The target was a BrnT family toxin from a Hyphomicrobiales bacterium, with this sequence: MMPKPRQAYTLVEEAGFAEFEWHEAKRSRNWNVHQLDFEDVKDIFLRPHVCAPSIRGKEQRWSAVGLLDGVEVTVIFTMRGERCRLISARRARHDERRTYHEAVRHRSTEGKN

The starting design was a 72-residue minibinder: MEKEIKEVLEKLKKLFEKEKSKAFRYLLQVLINETEFIIKNIKYYSKEEQKEHLELFEFYYDDIEEDIKESQ

Modelled complex:
């Protein structure tokens, strides 16, 4: 088998979202199922994280992987104008954690030379 | 589908160049990188996969462009 492409993720230092929003019912469900509160999760966007489009959505969806209190989390979000709407958040999977750390380890364009 | 995907890439770059919103530039940069990745690796994707990516990129482009116009 020749080289297989990995899903491309883009390293982002900071998102710049003006505001965050969510349905409170989804926030409660996410806490009950994943023990991750959307109010805390939004902070991953203020620090280095990786992002890619979500392939499966009929609505514009994005997947981000970042660090929250030492734990790698995967966040699904969409946009409402410039507002970031959080849809779900969960612990990152093995391959997502690897992708995140590889990207953060090589962040900074200094590695080009 | 490579030509059509490249055309979407050029549209994304034009929108990125003129867009001032950090949030929209963030999303456009992610799409540009993903589109460039698919083009660079096009031979590893079936024709069906290429079509799916093209449709996805066109959908995202149209949706972002619409959001930008509504924000002006």
């Amino acid at each position: 088998m020749m080289p297989k492409p990995r899903q491309a993720y883009t390293l982002v230092e900071e998102a710049g979202f003006a505001e965050f929003e969510w349905h409170e019912a989804k926030r409660s469900r996410n806490w009950n199922v994943h023990q991750l509160d959307f109010e805390d999760v939004k902070d991953i966007f203020l620090r280095p994280h990786v992002c890619a489009p979500s392939i499966r959505g009929k609505e514009q969806r994005w997947s981000a992987v970042g660090l929250l209190d030492g734990v790698e989390v995967t966040v699904i979000f969409t946009m409402r104008g410039e507002r970031c709407r959080l849809i779900s958040a969960r612990r990152a999977r093995h391959d997502e954690r690897r992708t995140y750390h590889e990207a953060v380890r090589h962040r900074s364009t200094e590695g080009k030379n | 589908m490579e030509k059509e995907i490249k055309e979407v890439l050029e549209k994304l770059k034009k929108l990125f160049e003129k867009e001032k919103s950090k949030a929209f530039r963030y999303l456009l940069q992610v799409l540009i990188n993903e589109t460039e990745f698919i083009i660079k690796n096009i031979k590893y994707y079936s024709k069906e996969e290429q079509k799916e990516h093209l449709e996805l990129f066109e959908f995202y482009y149209d949706d972002i462009e619409e959001d930008i116009k509504e924000s002006q």

The site ran from the target's N-terminal loop, around Pro5, across strands bearing Thr10, Cys51, Pro53, Trp62 and Met79, to a loop at Gly81 and Glu82. The binder laid its second and third helices over this surface. Every structure and outcome here came from computer prediction, and no binding was measured in the laboratory.

## Positions 30 and 37

The first mutant combined V30S and F37M, and predicted affinity fell sharply. The binder's Val30 had sat among the target's Thr10, Cys51, Ala52, Pro53 and Trp62, while its Phe37 covered Pro5, Arg6 and Ala8. The mutant could not be placed reliably on the target. A small polar serine plausibly suited that largely nonpolar patch poorly, though the methionine may have shared the blame.

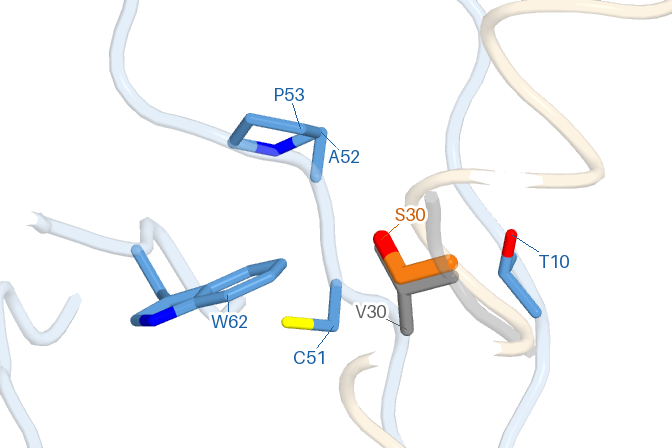
V30S, overlaid on the earlier pose near the target's Thr10, Cys51, Pro53 and Trp62, with the old side chain gray, the new one orange and target residues blue. The close-ups each come from a single predicted structure, whose polar contacts are dashed; only those that persist from model to model count as bonds in the text.

## Positions 33 and 60

With N33I and Y60N, the modelled interaction got weaker. The binder's Asn33 had hydrogen-bonded to the target's Thr10, and its Tyr60 had lain against Pro53, Gln60 and Trp62 while bonding to the backbone of Ser54 and Arg61. Again the binding geometry was uncertain. Isoleucine has no polar side-chain group and asparagine has no ring, so either change could have mattered.

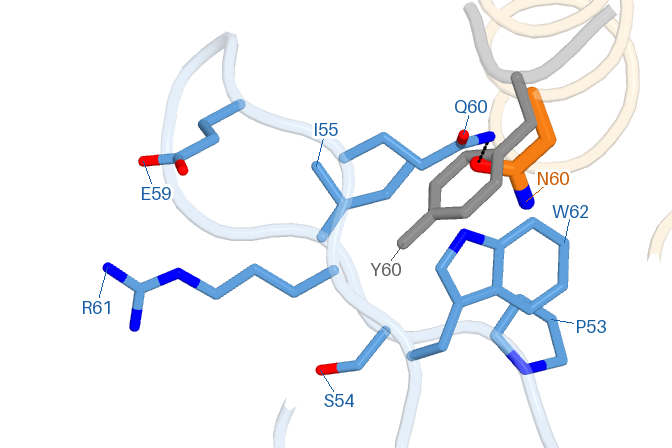
Y60N beside the target's Pro53, Ser54, Gln60, Arg61 and Trp62.

## Position 63

D63Q, on its own, produced a large predicted gain. The binder's Asp63 had hydrogen-bonded to the target's Gln60. Glutamine kept the packing without that bond, and the binder's Asp67 bonded to Gln60 instead. So modest an exchange hardly explained the size of the effect; shedding a negative charge near the target's Glu59 may have helped. This mutant became the parent sequence.

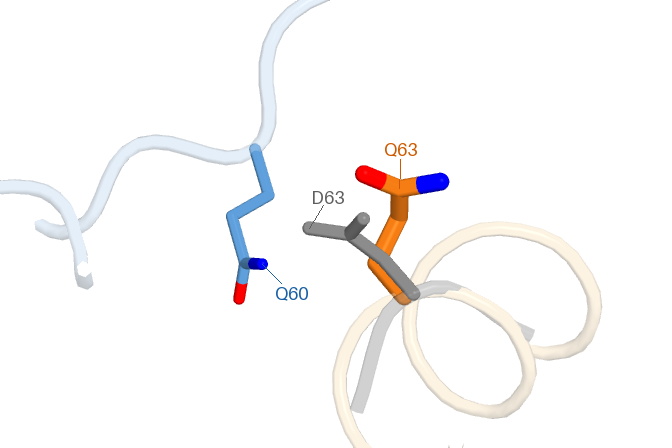
D63Q next to the target's Gln60.

## Positions 44 and 63

Y44W together with Q63S left predicted affinity about level, and neither was kept. The binder's Tyr44 had rested on the target's Met2 and Pro5, whereas tryptophan only brushed Pro3. Serine still reached the target's Gln60, which suggested that being uncharged mattered more at binder position 63 than being long.

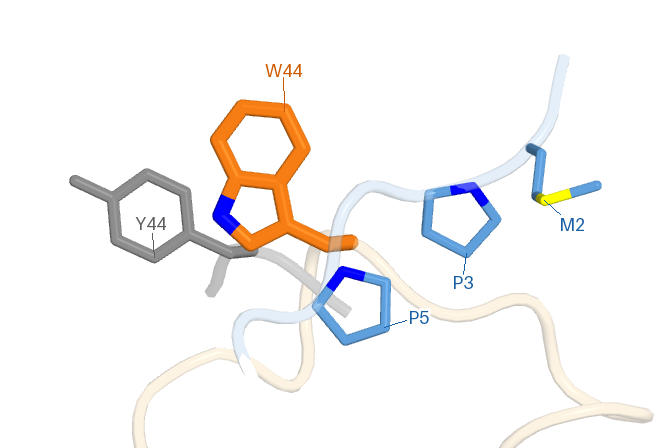
Y44W near the target's Met2, Pro3 and Pro5.

## Positions 59 and 60

The mutant carrying F59G and Y60H outperformed the parent sequence in silico. Glycine gave up nearly all of Phe59's contact with the target's Lys58, Glu59 and Gln60. Histidine preserved tyrosine's packing against the target's Pro53, Gln60 and Trp62, and its bond to the Arg61 backbone.

Elsewhere, the binder's Leu31 and Leu56 picked up the target's Pro53, and Asp67 traded its bond to Gln60 for contact with Met79. Less bulk may have let the helix settle closer, but the credit belonged to the pair, and both were carried forward.

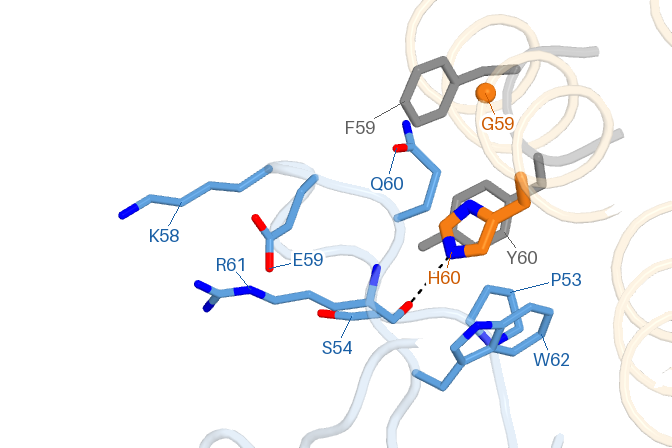
Y60H and F59G among the target's Pro53, Lys58, Glu59, Gln60, Arg61 and Trp62.

## Positions 45 and 56

Y45R and L56M made little difference in silico, so the parent sequence stayed. Methionine covered the target's Pro53 and Ile55 as leucine had, one greasy chain replacing another. In the binder's loop, Tyr45 had leaned on the target's Lys4, while arginine merely grazed Pro5 and Arg6. The salt bridge from the binder's Glu49 to Lys4 also vanished, at no evident net cost.

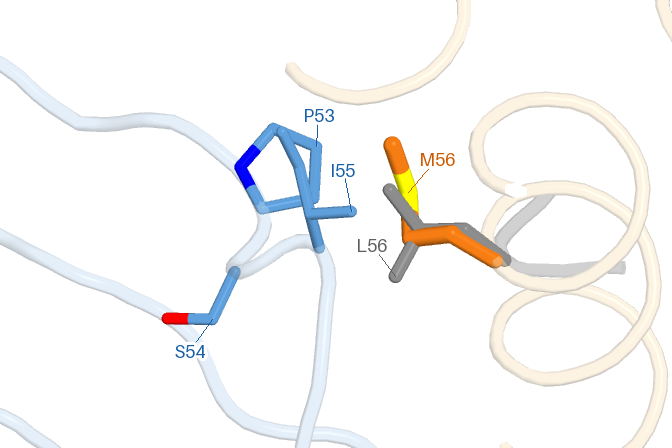
L56M by the target's Pro53, Ser54 and Ile55.

## Positions 53 and 67

When H53Y was paired with D67N, predicted affinity rose. The binder's His53 had made no lasting contact, and tyrosine only skimmed the target's Ile55. Asn67, like the aspartate before it, lay against the target's Met79 and Gly81 and bonded to the Gly81 backbone. The binder's Tyr45 gained a bond to the Pro5 backbone.

A neutral amide may have been easier to bury than a carboxylate, particularly near the target's Glu82, although this mutant could not separate the changes. Both entered the parent sequence.

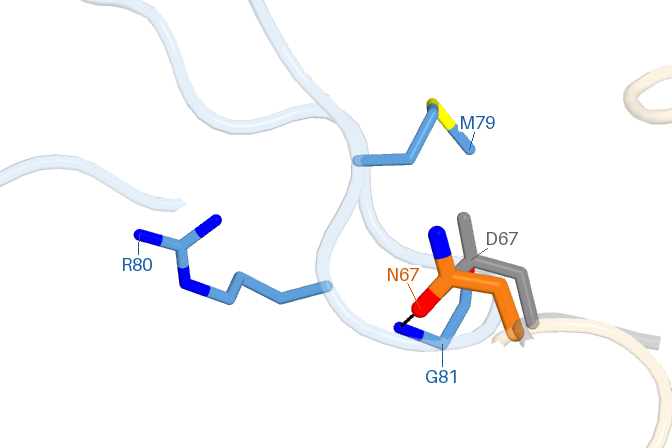
D67N against the target's Met79, Arg80 and Gly81.

## Position 26

Y26I gave neither a clear predicted gain nor a loss, and was set aside. The binder's Tyr26 had spanned the target's Val12, Ala15, Phe17, His49 and Cys51, with a hydrogen bond to His49. Isoleucine retained just Val12 and Ala15. Perhaps that nonpolar contact sufficed, or a new bond from the binder's Asn67 to the Met79 backbone compensated.

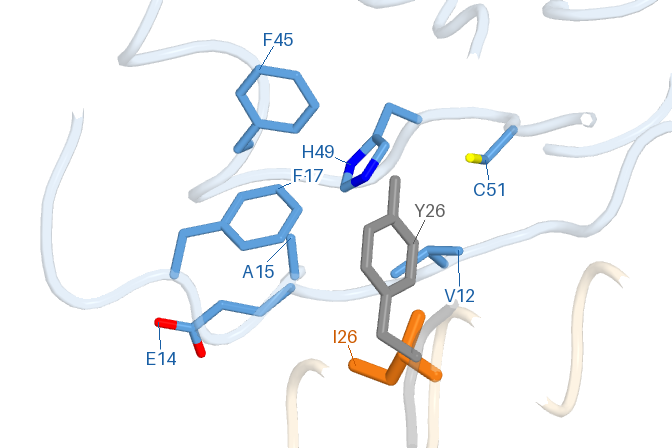
Y26I with the target's Val12, Ala15, Phe17, His49 and Cys51.

## Position 41

After N41H, the modelled interaction was about as strong as before. Asparagine and histidine both sat against the target's Pro5, so the ring seemed to offer nothing extra, and the binder's Tyr26 lost its packing on His49. The parent sequence kept Asn41.

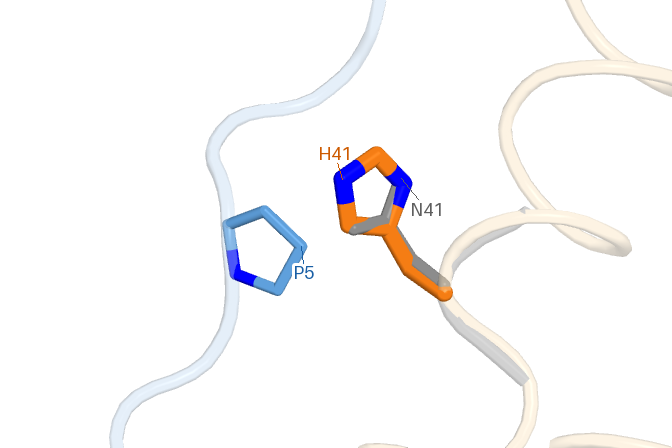
N41H beside the target's Pro5.

## Position 53

Y53S performed much like the parent sequence in silico and was not adopted. Serine lost the tyrosine's faint touch on the target's Ile55. The ring thus appeared dispensable, which pointed towards D67N as the source of the earlier predicted gain, unless simply removing the binder's histidine had helped.

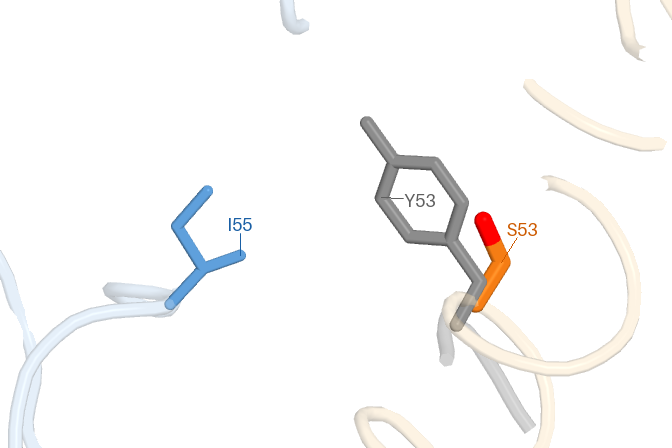
Y53S near the target's Ile55.

## Positions 30 and 39

Predicted affinity held steady with V30I and I39V, and neither was retained. Isoleucine kept valine's contacts with the target's Thr10, Cys51, Ala52 and Trp62 and extended to Val12. Binder position 39 stayed off the interface. The patch apparently had room for a slightly larger branched hydrophobe, with no obvious reward.

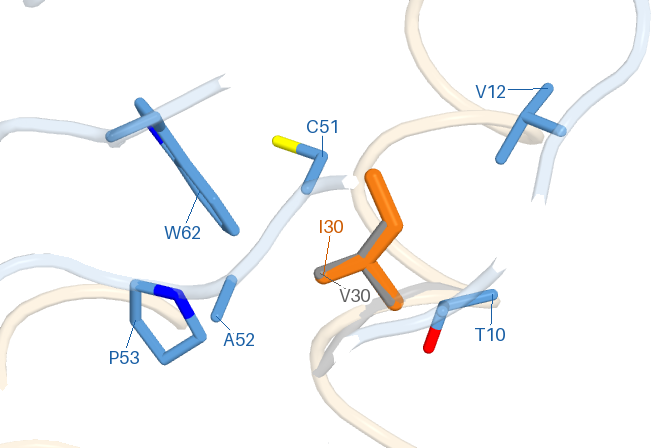
V30I among the target's Thr10, Val12, Cys51, Ala52 and Trp62.

## Positions 24 and 26

F24L with Y26R brought a predicted loss. The binder's Phe24 had lain over the target's Gly81 and Glu82, but leucine made only glancing contact with Met79 and Gly81. Arginine kept the target's Val12 and Ala15 and bonded to the Glu14 backbone, abandoning Phe17, His49 and Cys51. The binder's Asn67 and Ser71 also lost their packing on Met79 and Glu82, respectively.

Since isoleucine had been tolerated at position 26, losing the tyrosine was an unlikely explanation by itself. The new charge, or the missing Phe24 ring, seemed more probable.

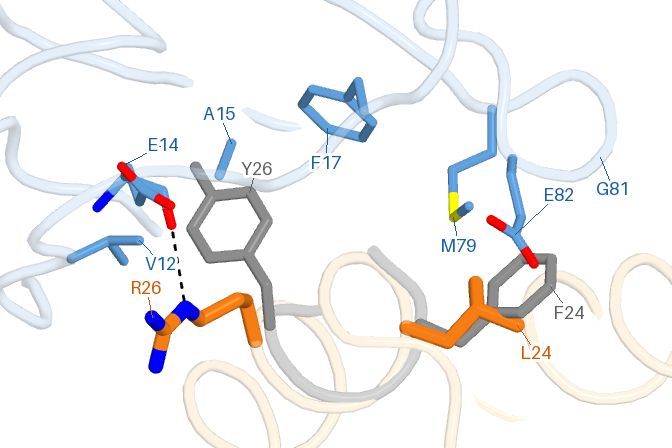
Y26R and F24L near the target's Val12, Glu14, Ala15, Phe17, Gly81 and Glu82.

## Position 37

F37H left the modelled interaction essentially unchanged. Phenylalanine had covered the target's Pro5, Arg6 and Ala8; histidine kept Ala8 and hydrogen-bonded to the Arg6 backbone. Along this loop, a polar bond could apparently stand in for some packing. Phe37 remained in the parent sequence.

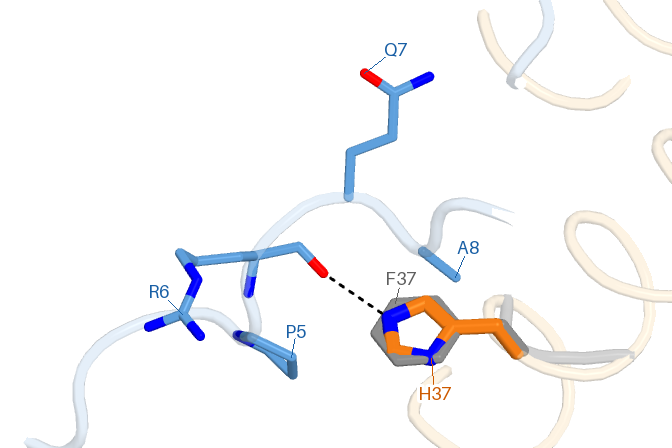
F37H alongside the target's Pro5, Arg6, Gln7 and Ala8.

## Positions 24 and 71

The combination of F24Y and S71Y underperformed in silico. Tyr24 bonded to the target's Gly81 backbone and touched Met79, but left Glu82, which Tyr71 contacted as the serine had. The binder's Asn67 lost its packing on Met79, and Tyr26 its packing on His49. The added bulk may have crowded this end of the interface. Both mutants that replaced Phe24 showed a predicted loss, though each carried a second change.

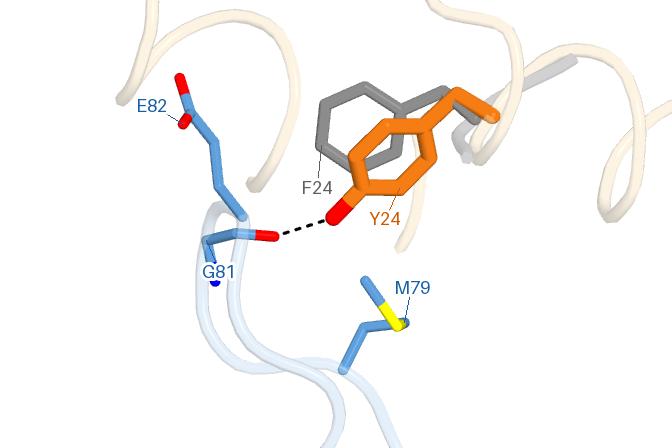
F24Y by the target's Met79, Gly81 and Glu82.

## Positions 23 and 59

For A23L and G59A, predicted affinity barely moved, and the pair was dropped. The binder's Ala23 had touched only the target's Phe17, while leucine also reached Glu82, Arg83 and Cys84. Ala59 met the target's Gln60 more firmly than glycine had. The contacts did not explain why this broader footprint brought no benefit.

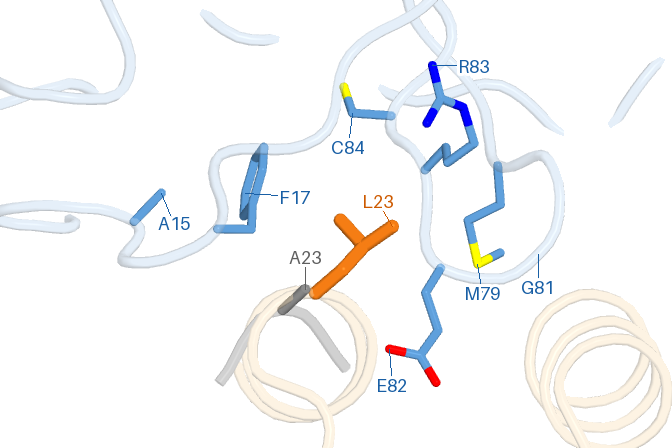
A23L among the target's Phe17, Glu82, Arg83 and Cys84.

## Position 67

N67Q matched the parent sequence in silico without replacing it. Glutamine reproduced asparagine's packing on the target's Met79 and Gly81, along with the bond to the Gly81 backbone. That fitted the idea that a neutral amide suited this spot at either length.

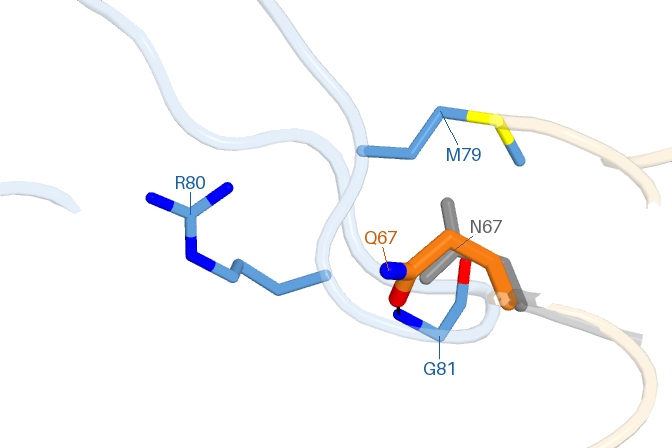
N67Q next to the target's Met79, Arg80 and Gly81.

## Position 44

Y44K had no appreciable effect on predicted affinity and was not kept. Lysine made no persistent contact where tyrosine had rested on the target's Met2 and Pro5, while the binder's Glu34 gained packing on Ala8. As with tryptophan earlier, losing hold of the target's N-terminal tip seemed to cost little.

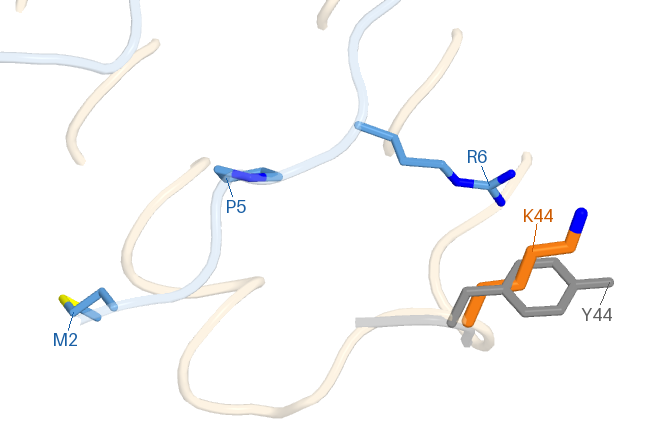
Y44K near the target's Met2, Pro5 and Arg6.

## What the predictions favored

The best design carried H53Y, F59G, Y60H, D63Q and D67N. It far outperformed the starting design in silico, and its interface was modelled with confidence.

Its sequence was: MEKEIKEVLEKLKKLFEKEKSKAFRYLLQVLINETEFIIKNIKYYSKEEQKEYLELFEGHYDQIEENIKESQ

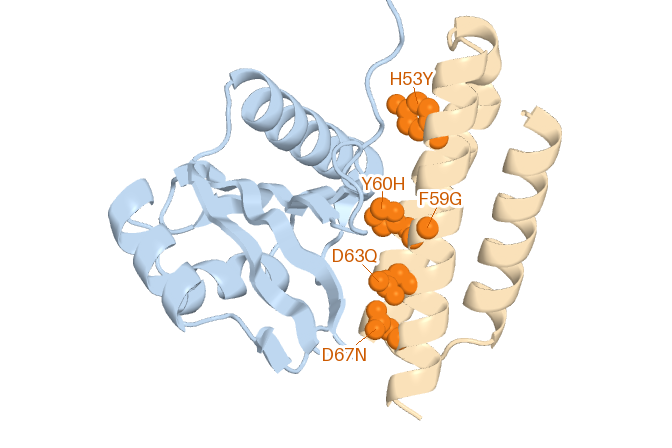
The whole final complex, with the target pale blue, the binder pale orange and the side chains that differ from the start as orange spheres.

The predictions favored a nonpolar center, with binder Leu27, Val30, Leu31 and Ile64 gathered around the target's Trp62. Of these, only position 30 was varied, and it accepted valine or isoleucine. Beside them, position 60 seemed to want a ring that could also bond to the target's Arg61 backbone, with histidine doing well next to a small residue at 59.

The clearest preference was for neutral polar side chains in place of aspartate on the binder's third helix: glutamine, or possibly serine, at 63, facing the target's Gln60, and probably an amide at 67, facing Met79 and Gly81. Binder position 26 took tyrosine or isoleucine against the target's Val12 and Ala15, and position 37 took phenylalanine or histidine along the N-terminal loop. Phe24 and Asn33 looked safest left alone, whereas positions 41, 44 and 53 were forgiving.

The changes to avoid were inferred only from pairs: serine at 30 with methionine at 37, isoleucine at 33 with asparagine at 60, and replacing Phe24 alongside arginine at 26 or tyrosine at 71. Overall, the predictions favored keeping the hydrophobic center intact and placing uncharged polar groups at its rim.